# Substitutions in a minibinder against endoribonuclease YbeY

The starting design was a helical minibinder of 67 residues, modelled against endoribonuclease YbeY from Myxococcota.

Target sequence: MRANLKNTVSVSTRGGPFEGVSAAGVRRRAEKMLDHLGIRGVELSIGLVDDAAIHALNRSFRKKDKPTDVLAFPMLEELPETPGRKPKRGRKKGPAIGELTGLLGDVIISIETAERQAQENNRPLTSELTMLLAHGLLHLVGFDHLTDAEERAMTEATRDLEEAAAARAIAKTGERRPKSPAAAQARKR

Starting design: MSEEEARRIRRRMRIKYEIFKANPDAEGIIDLRDILAALGYDVEAETPEELERIVDEVLKKAEREEQ

Backbone model:
């Protein structure tokens, strides 16, 4: 049986409505990030919540009695190899990122915290959400920032995912009309 | 189902449960029933209170077995 080549991304919103937040937009950005990583056939759950919900999660699972911007809950049995981290010798290597299947886990983002951070960073909320989503997704697949090498790799990967999420779809059909006479002449040749 | 996979699914249940308690709604009921079904519990709870009792019992049993 051929493996499912389609990812399944679900987005839920709890404690809204949240002005300026599109669940479909978040889903599309996550799908582009998974495509950029070469991941096929996984399930990803994204929760867009308020400070109260993420505070409870942070307290319960991280023992920190405060809100936070994003939490990631990995569900993979074996984490893949990631840049900036070398697996220890004597252990079976994990799968390549492109071989992942099944449930990646949950990324939970506080929209309220993201709104404050977007204002503090002087950028659109959608840009802040995209960065937090990328950060959470990278944690699900085994990135971390415990060492300087890991942090550099994660920072670079986060930027790459943000760029991929902002990219427009590349049309592969011939349905777009030529934009200039030079382009039309080139196709005639 | 392996014990490792069941532990992971129960962890996901705890996550969804905390979010549900903060904002109970019909979508949250569906999420928790789906996770319970993945653990082998075919529950017919239709109210938040009934579902909470079931989830609490499942998690409490799991804690005893993991001790």
């Amino acid at each position: 049986m051929r493996a499912n080549l389609k990812n399944t991304v679900s987005v839920s919103t709890r404690g809204g409505p949240f002005e300026g937040v599109s669940a479909a937009g978040v889903r599309r950005r996550a799908e582009k990030m998974l495509d950029h990583l070469g991941i096929r056939g996984v399930e990803l759950s994204i929760g867009l919540v308020d400070d109260a919900a993420i505070h409870a999660l942070n307290r319960s699972f991280r023992k920190k009695d405060k809100p936070t911007d994003v939490l990631a809950f990995p569900m993979l049995e074996e984490l893949p190899e990631t840049p900036g981290r070398k697996p220890k010798r004597g252990r079976k290597k994990g799968p390549a990122i492109g071989e992942l299947t099944g449930l990646l886990g949950d990324v939970i983002i506080s929209i309220e915290t993201a709104e404050r951070q977007a204002q503090e960073n002087n950028r659109p909320l959608t840009s802040e959400l995209t960065m937090l989503l990328a950060h959470g997704l990278l944690h699900l697949v085994g990135f971390d920032h415990l060492t300087d090498a890991e942090e550099r790799a994660m920072t670079e990967a986060t930027r790459d995912l943000e760029e991929a999420a902002a990219a427009r779809a590349i049309a592969k059909t011939g349905e777009r009309r030529p934009k200039s006479p030079a382009a039309a002449q080139a196709r005639k040749r | 189902m392996s014990e490792e996979e069941a532990r992971r699914i129960r962890r996901r249940m705890r996550i969804k449960y905390e979010i549900f308690k903060a904002n109970p709604d019909a979508e949250g009921i569906i999420d928790l029933r789906d996770i319970l079904a993945a653990l082998g519990y075919d529950v017919e709870a239709e109210t938040p209170e009934e579902l909470e009792r079931i989830v609490d019992e499942v998690l409490k049993k799991a804690e005893r077995e993991e001790q």

The binder's first helix lay across the target's helices and strands, with I15 against target L57, F61 and F73. Binder R12 and K16 formed salt bridges with target D106, while binder D25, E27 and D31 surrounded target R14. All structures and binding effects here were computed rather than measured.

## 1. D31E

D31E, in helix 2, ranked far higher than the start and became the running best. Both acids formed a salt bridge with target R14, but the longer glutamate probably reached it more comfortably. Binder N23 also gained contact with target G15.

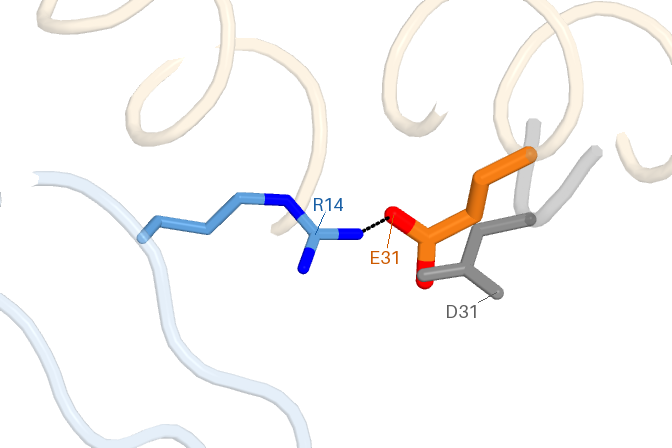
D31E beside target R14, with the old side chain gray, the new one orange and the target blue. Only one of the repeated predictions is pictured each time, with dashes for its possible hydrogen bonds; some don't hold up in repeat predictions, and the text doesn't count them.

## 2. E18K and E27D

With E18K and E27D, predicted binding was far weaker than for the running best. In helix 1, K18 still touched target L57 and added a hydrogen bond to target S60, but binder I15 lost its contact with L57. The shorter D27, in helix 2, gave up the salt bridge to target R14. Either substitution could have been responsible.

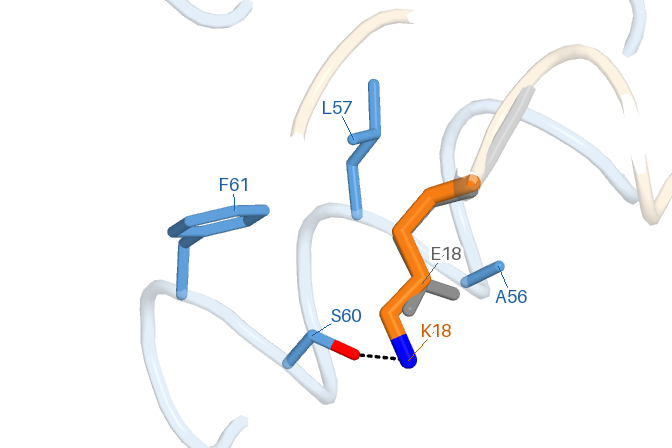
E18K with target A56, L57, S60 and F61.

## 3. I15F and G28W

Pairing I15F with G28W made the design far less likely to bind, by the model. The binder could not be placed reliably. Phenylalanine may have overfilled the hydrophobic patch at target L57, F61 and F73, or tryptophan may have crowded target R14, which glycine had only grazed.

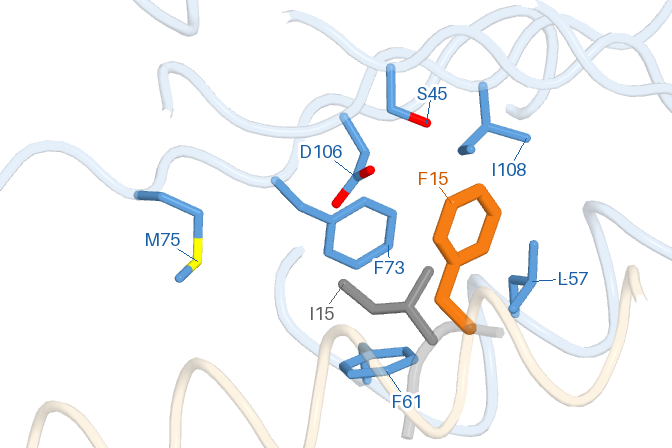
I15F among target residues including L57, F61 and F73.

## 4. E31P

E31P ranked far lower, and no dependable binding arrangement emerged. Proline has no charge to offer target R14 and lacks the backbone NH that a helix uses, so it probably both removed the salt bridge and disturbed helix 2.

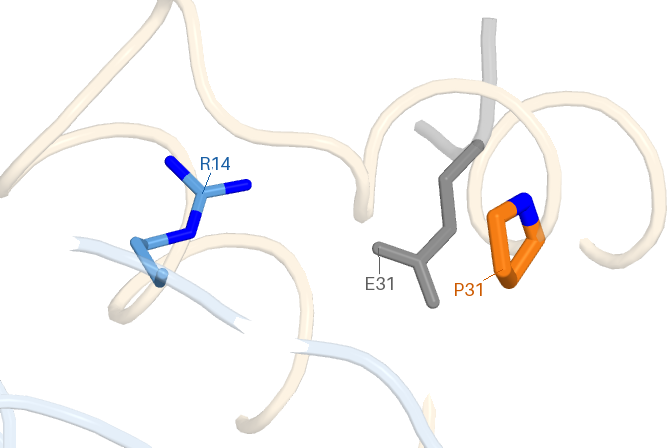
E31P next to target R14.

## 5. R12W, R14M and E18V

Three helix 1 substitutions, R12W, R14M and E18V, together weakened predicted binding. W12 lay against target S45, M75 and L103 and hydrogen-bonded to target D106, but arginine's salt bridges to target E43 and D106 were gone. M14 scarcely reached target F61, while V18 met target A56, L57 and F61. The new hydrophobic contacts apparently did not repay the losses.

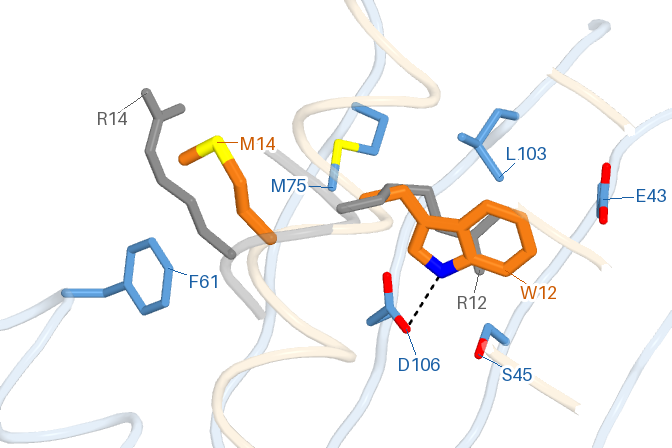
Binder R12W and R14M with target E43, S45, F61, M75, L103 and D106.

## 6. E27K

The E27K variant ranked lower. Glutamate had rested against target R14 and paired with its charge, whereas lysine made almost no contact, as might be expected between positive side chains. Binder R12 also lost its salt bridge to target E43.

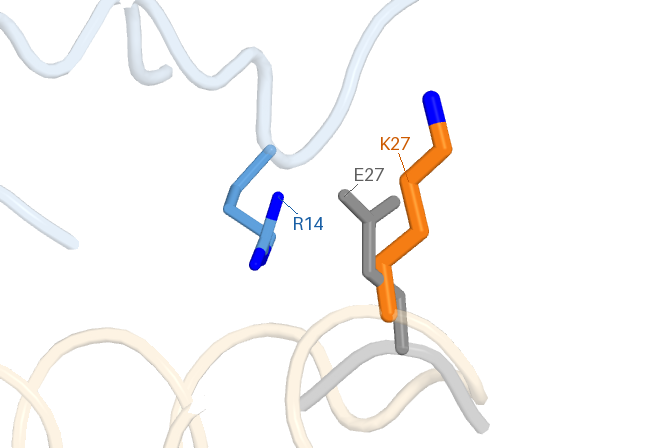
E27K near target R14.

## 7. R11L

R11L strengthened predicted binding and joined D31E in the running best. This helix 1 position gave up a hydrogen bond to the backbone of target P74, kept its contact with target M75 and gained one with target F61. Leucine plausibly suited these nonpolar neighbours better. Binder R8 also gained hydrogen bonds to the backbone of target M75 and L76, although binder K16 lost its salt bridge to target D106.

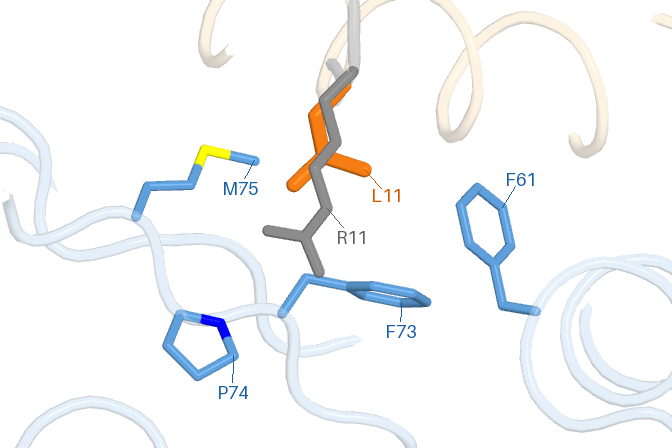
R11L with target F61, F73, P74 and M75.

## 8. E31D

Restoring aspartate with E31D left the design less likely to bind, by the model. The salt bridge to target R14 survived, but hydrogen bonds from binder R8 to target L76 and from binder K16 to target S45 did not. As in variant 1, length seemed to matter in addition to charge.

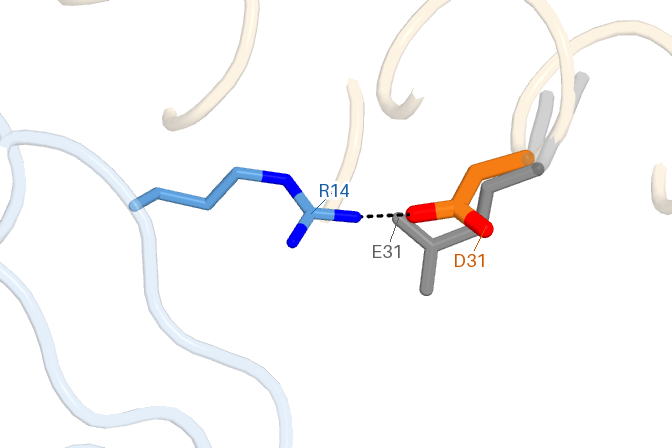
E31D beside target R14.

## 9. R12S, R14Y and E27D

The combination of R12S, R14Y and E27D ranked far lower. Binder Y14 preserved the contact with target F61, but S12 hardly reached target D106, and D27 hardly reached target R14. Losing salt bridges on both sides of the site was a plausible cause, even with binder K16 pairing with D106 again.

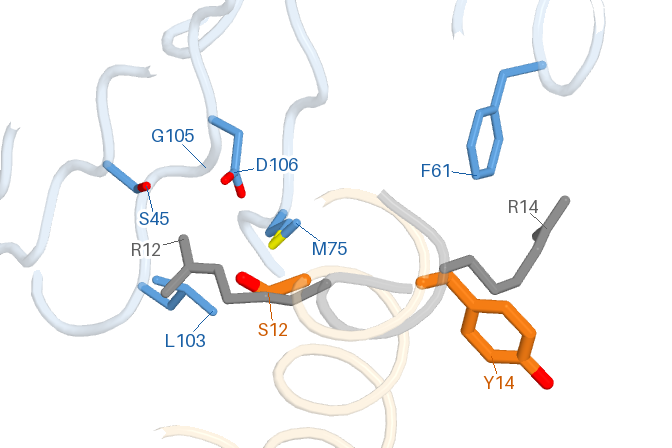
Binder R12S and R14Y with target residues including F61, M75 and D106.

## 10. E31Q

Predicted binding was weaker with E31Q. Glutamine has about the reach of glutamate but is neutral, and the salt bridge with target R14 became a hydrogen bond. Binder I15 also lost contact with target D106 and I108. Taken with the aspartate variants, this suggested that position 31 needed both length and negative charge.

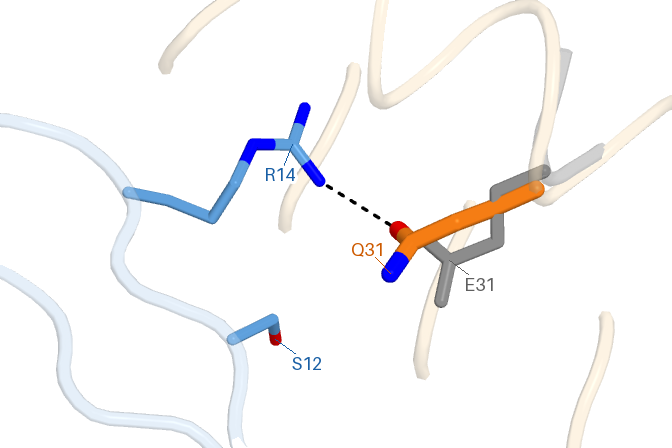
E31Q with target S12 and R14.

## 11. I15Q

By the model, I15Q was far less likely to bind. Glutamine still sat against target L57, F61 and F73 and even hydrogen-bonded to target D106, but it lost target I108, and binder L11 lost target M75. Burying a polar amide in this patch probably cost more than the hydrogen bond returned.

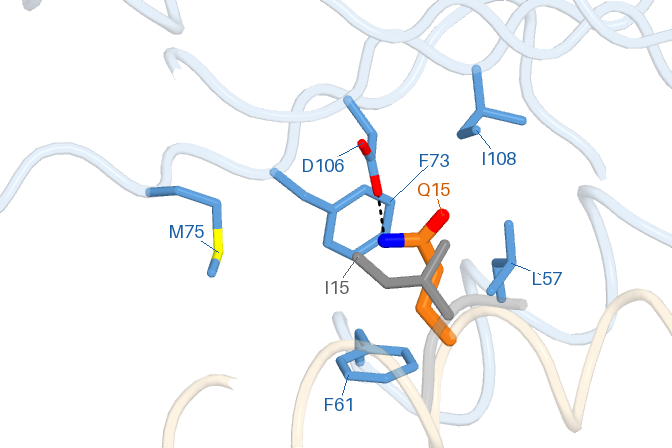
I15Q with target L57, F61, F73, M75, D106 and I108.

## 12. I15D

I15D ranked far lower and gave no trustworthy bound structure. In the earlier arrangement, aspartate would have put a negative charge among hydrophobic side chains and close to target D106, both probably unfavorable.

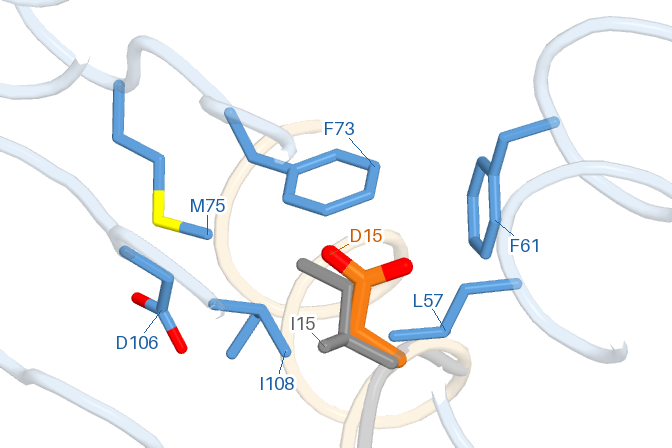
I15D laid onto the earlier design's pose, with target residues including L57, F61, F73 and D106.

## 13. K16W and A22V

K16W with A22V ranked higher, and both were carried forward. Lysine had hydrogen-bonded to target S45. Tryptophan instead covered S12, G47 and I108 on the target's strands and hydrogen-bonded to target D106, with the glycine presumably leaving room for its ring. At the end of helix 1, V22 touched target A52 as well as A53.

Binder E27 also gained a backbone hydrogen bond with target R14, and binder E31 a hydrogen bond to target S12. Neither substitution was tested alone, so the gain belonged to the pair.

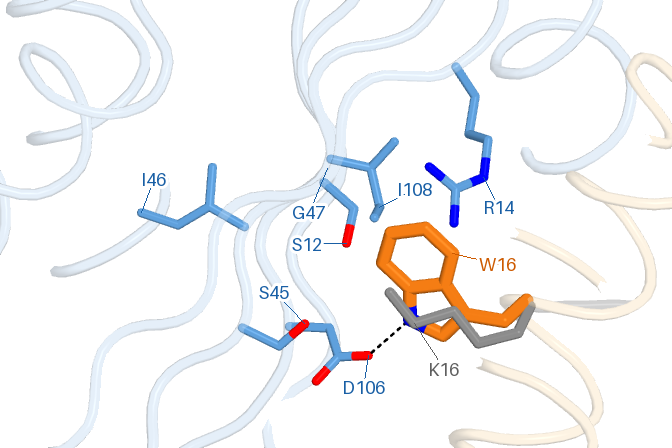
K16W with target residues including S12, S45, G47, D106 and I108.

## 14. D25Q and G28Y

Predicted binding became far weaker with D25Q and G28Y. In the binder's loop, D25 had formed a salt bridge with target R14, whereas Q25 found no lasting partner. Y28 did lean on that arginine, but binder E27 lost its backbone hydrogen bond to it, and binder N23 lost its hydrogen bond to target D50. The missing charge, the added bulk or both may have unsettled this region.

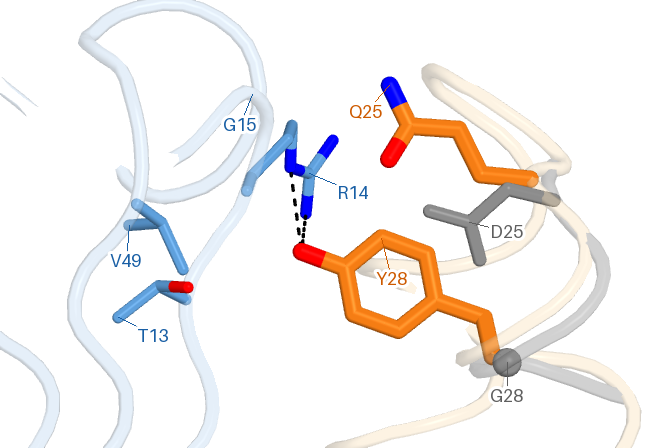
G28Y and D25Q with target T13, R14, G15 and V49.

## 15. E27D

On its own, E27D ranked about the same and was not kept. Aspartate lost the salt bridge to target R14 but retained the backbone hydrogen bond, so the bridge seemed dispensable here. That cast suspicion on the accompanying substitutions in variants 2 and 9, although those earlier designs lacked this backbone bond.

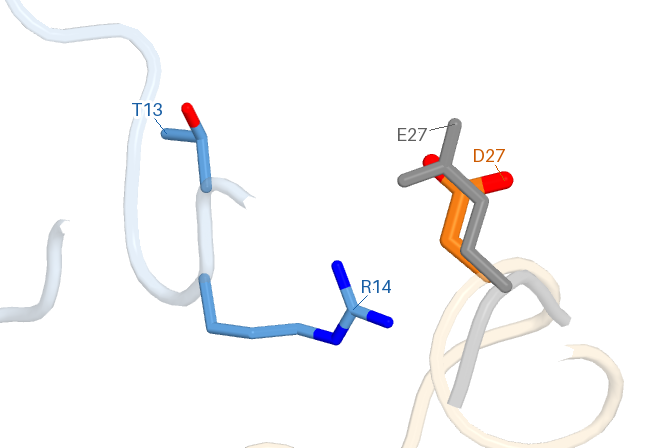
E27D beside target T13 and R14.

## 16. R8N, R12N and I15V

R8N, R12N and I15V together left predicted binding essentially unchanged, and the running best stood. N8 kept the hydrogen bond to the backbone of target M75 but no longer touched target E77. N12 lost the salt bridges to target E43 and D106, which therefore appeared inessential in this setting. V15 kept isoleucine's hydrophobic partners, consistent with a branched aliphatic side chain suiting the patch.

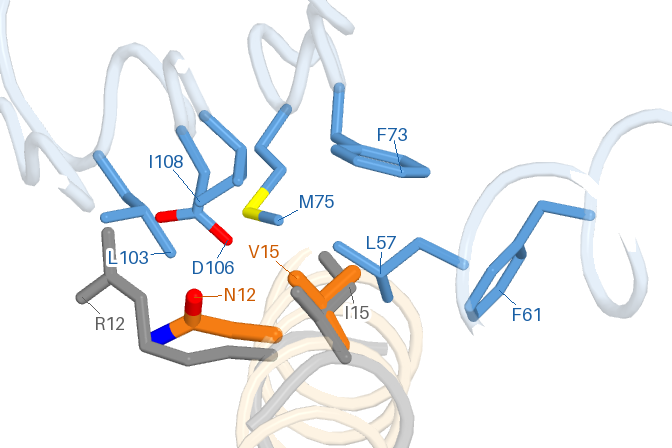
I15V and R12N with target residues including L57, F61, F73, M75 and D106.

## 17. R8N, N23H and L51M

The variant carrying R8N, N23H and L51M was more likely to bind, by the model, and became the running best. In the loop, H23 kept the hydrogen bond to target D50, added a backbone hydrogen bond with target R14, and nestled against both residues and target G15. Binder E27 lost its salt bridge and backbone bond to that arginine. N8 still bonded to the backbone of target M75, and position 51, in helix 3, had no persistent target contact before or after. The contacts pointed toward H23, but no variant isolated it.

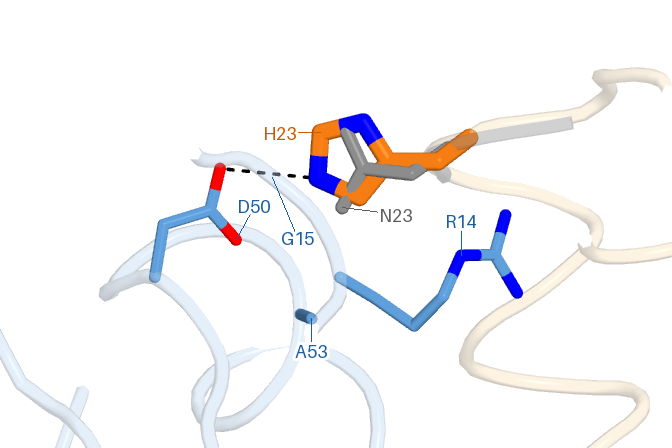
N23H with target R14, G15, D50 and A53.

## What the predictions favor

Variant 17 was the best overall and ranked far higher than the start, carrying R8N, R11L, K16W, A22V, N23H, D31E and L51M.

Final design: MSEEEARNIRLRMRIWYEIFKVHPDAEGIIELRDILAALGYDVEAETPEEMERIVDEVLKKAEREEQ

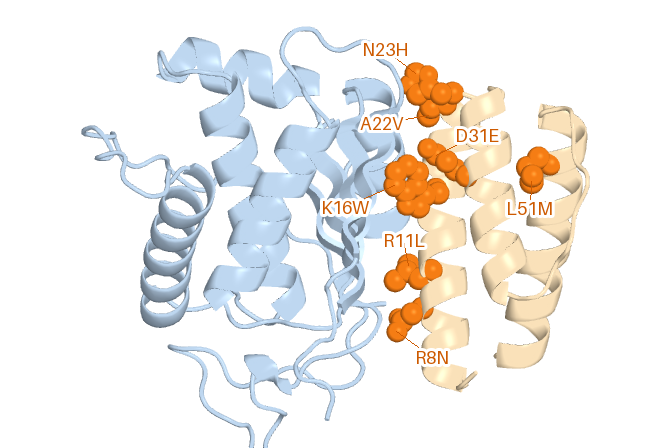
The final complex, with the target pale blue, the binder pale orange and side chains that differ from the start as orange spheres.

The predictions favor a hydrophobic face on helix 1. Binder position 15 suits isoleucine, or perhaps valine, against target L57, F61 and F73, flanked by binder L11 and I19. Tryptophan at 16 and valine at 22, favored as a pair, extend this face over target G47 and A52.

Around target R14, they favor glutamate at binder position 31, apparently for both reach and charge. Binder D25 and H23 complete that cluster, though their support comes only from combined substitutions. The salt bridges from binder positions 12 and 27 look negotiable in the later designs.

The clearest things to avoid are a polar or charged residue at binder position 15, a shorter, neutral or helix-breaking residue at 31, and a positive charge at 27. Aromatic bulk at 15 or 28 is also suspect, although it was never tested alone.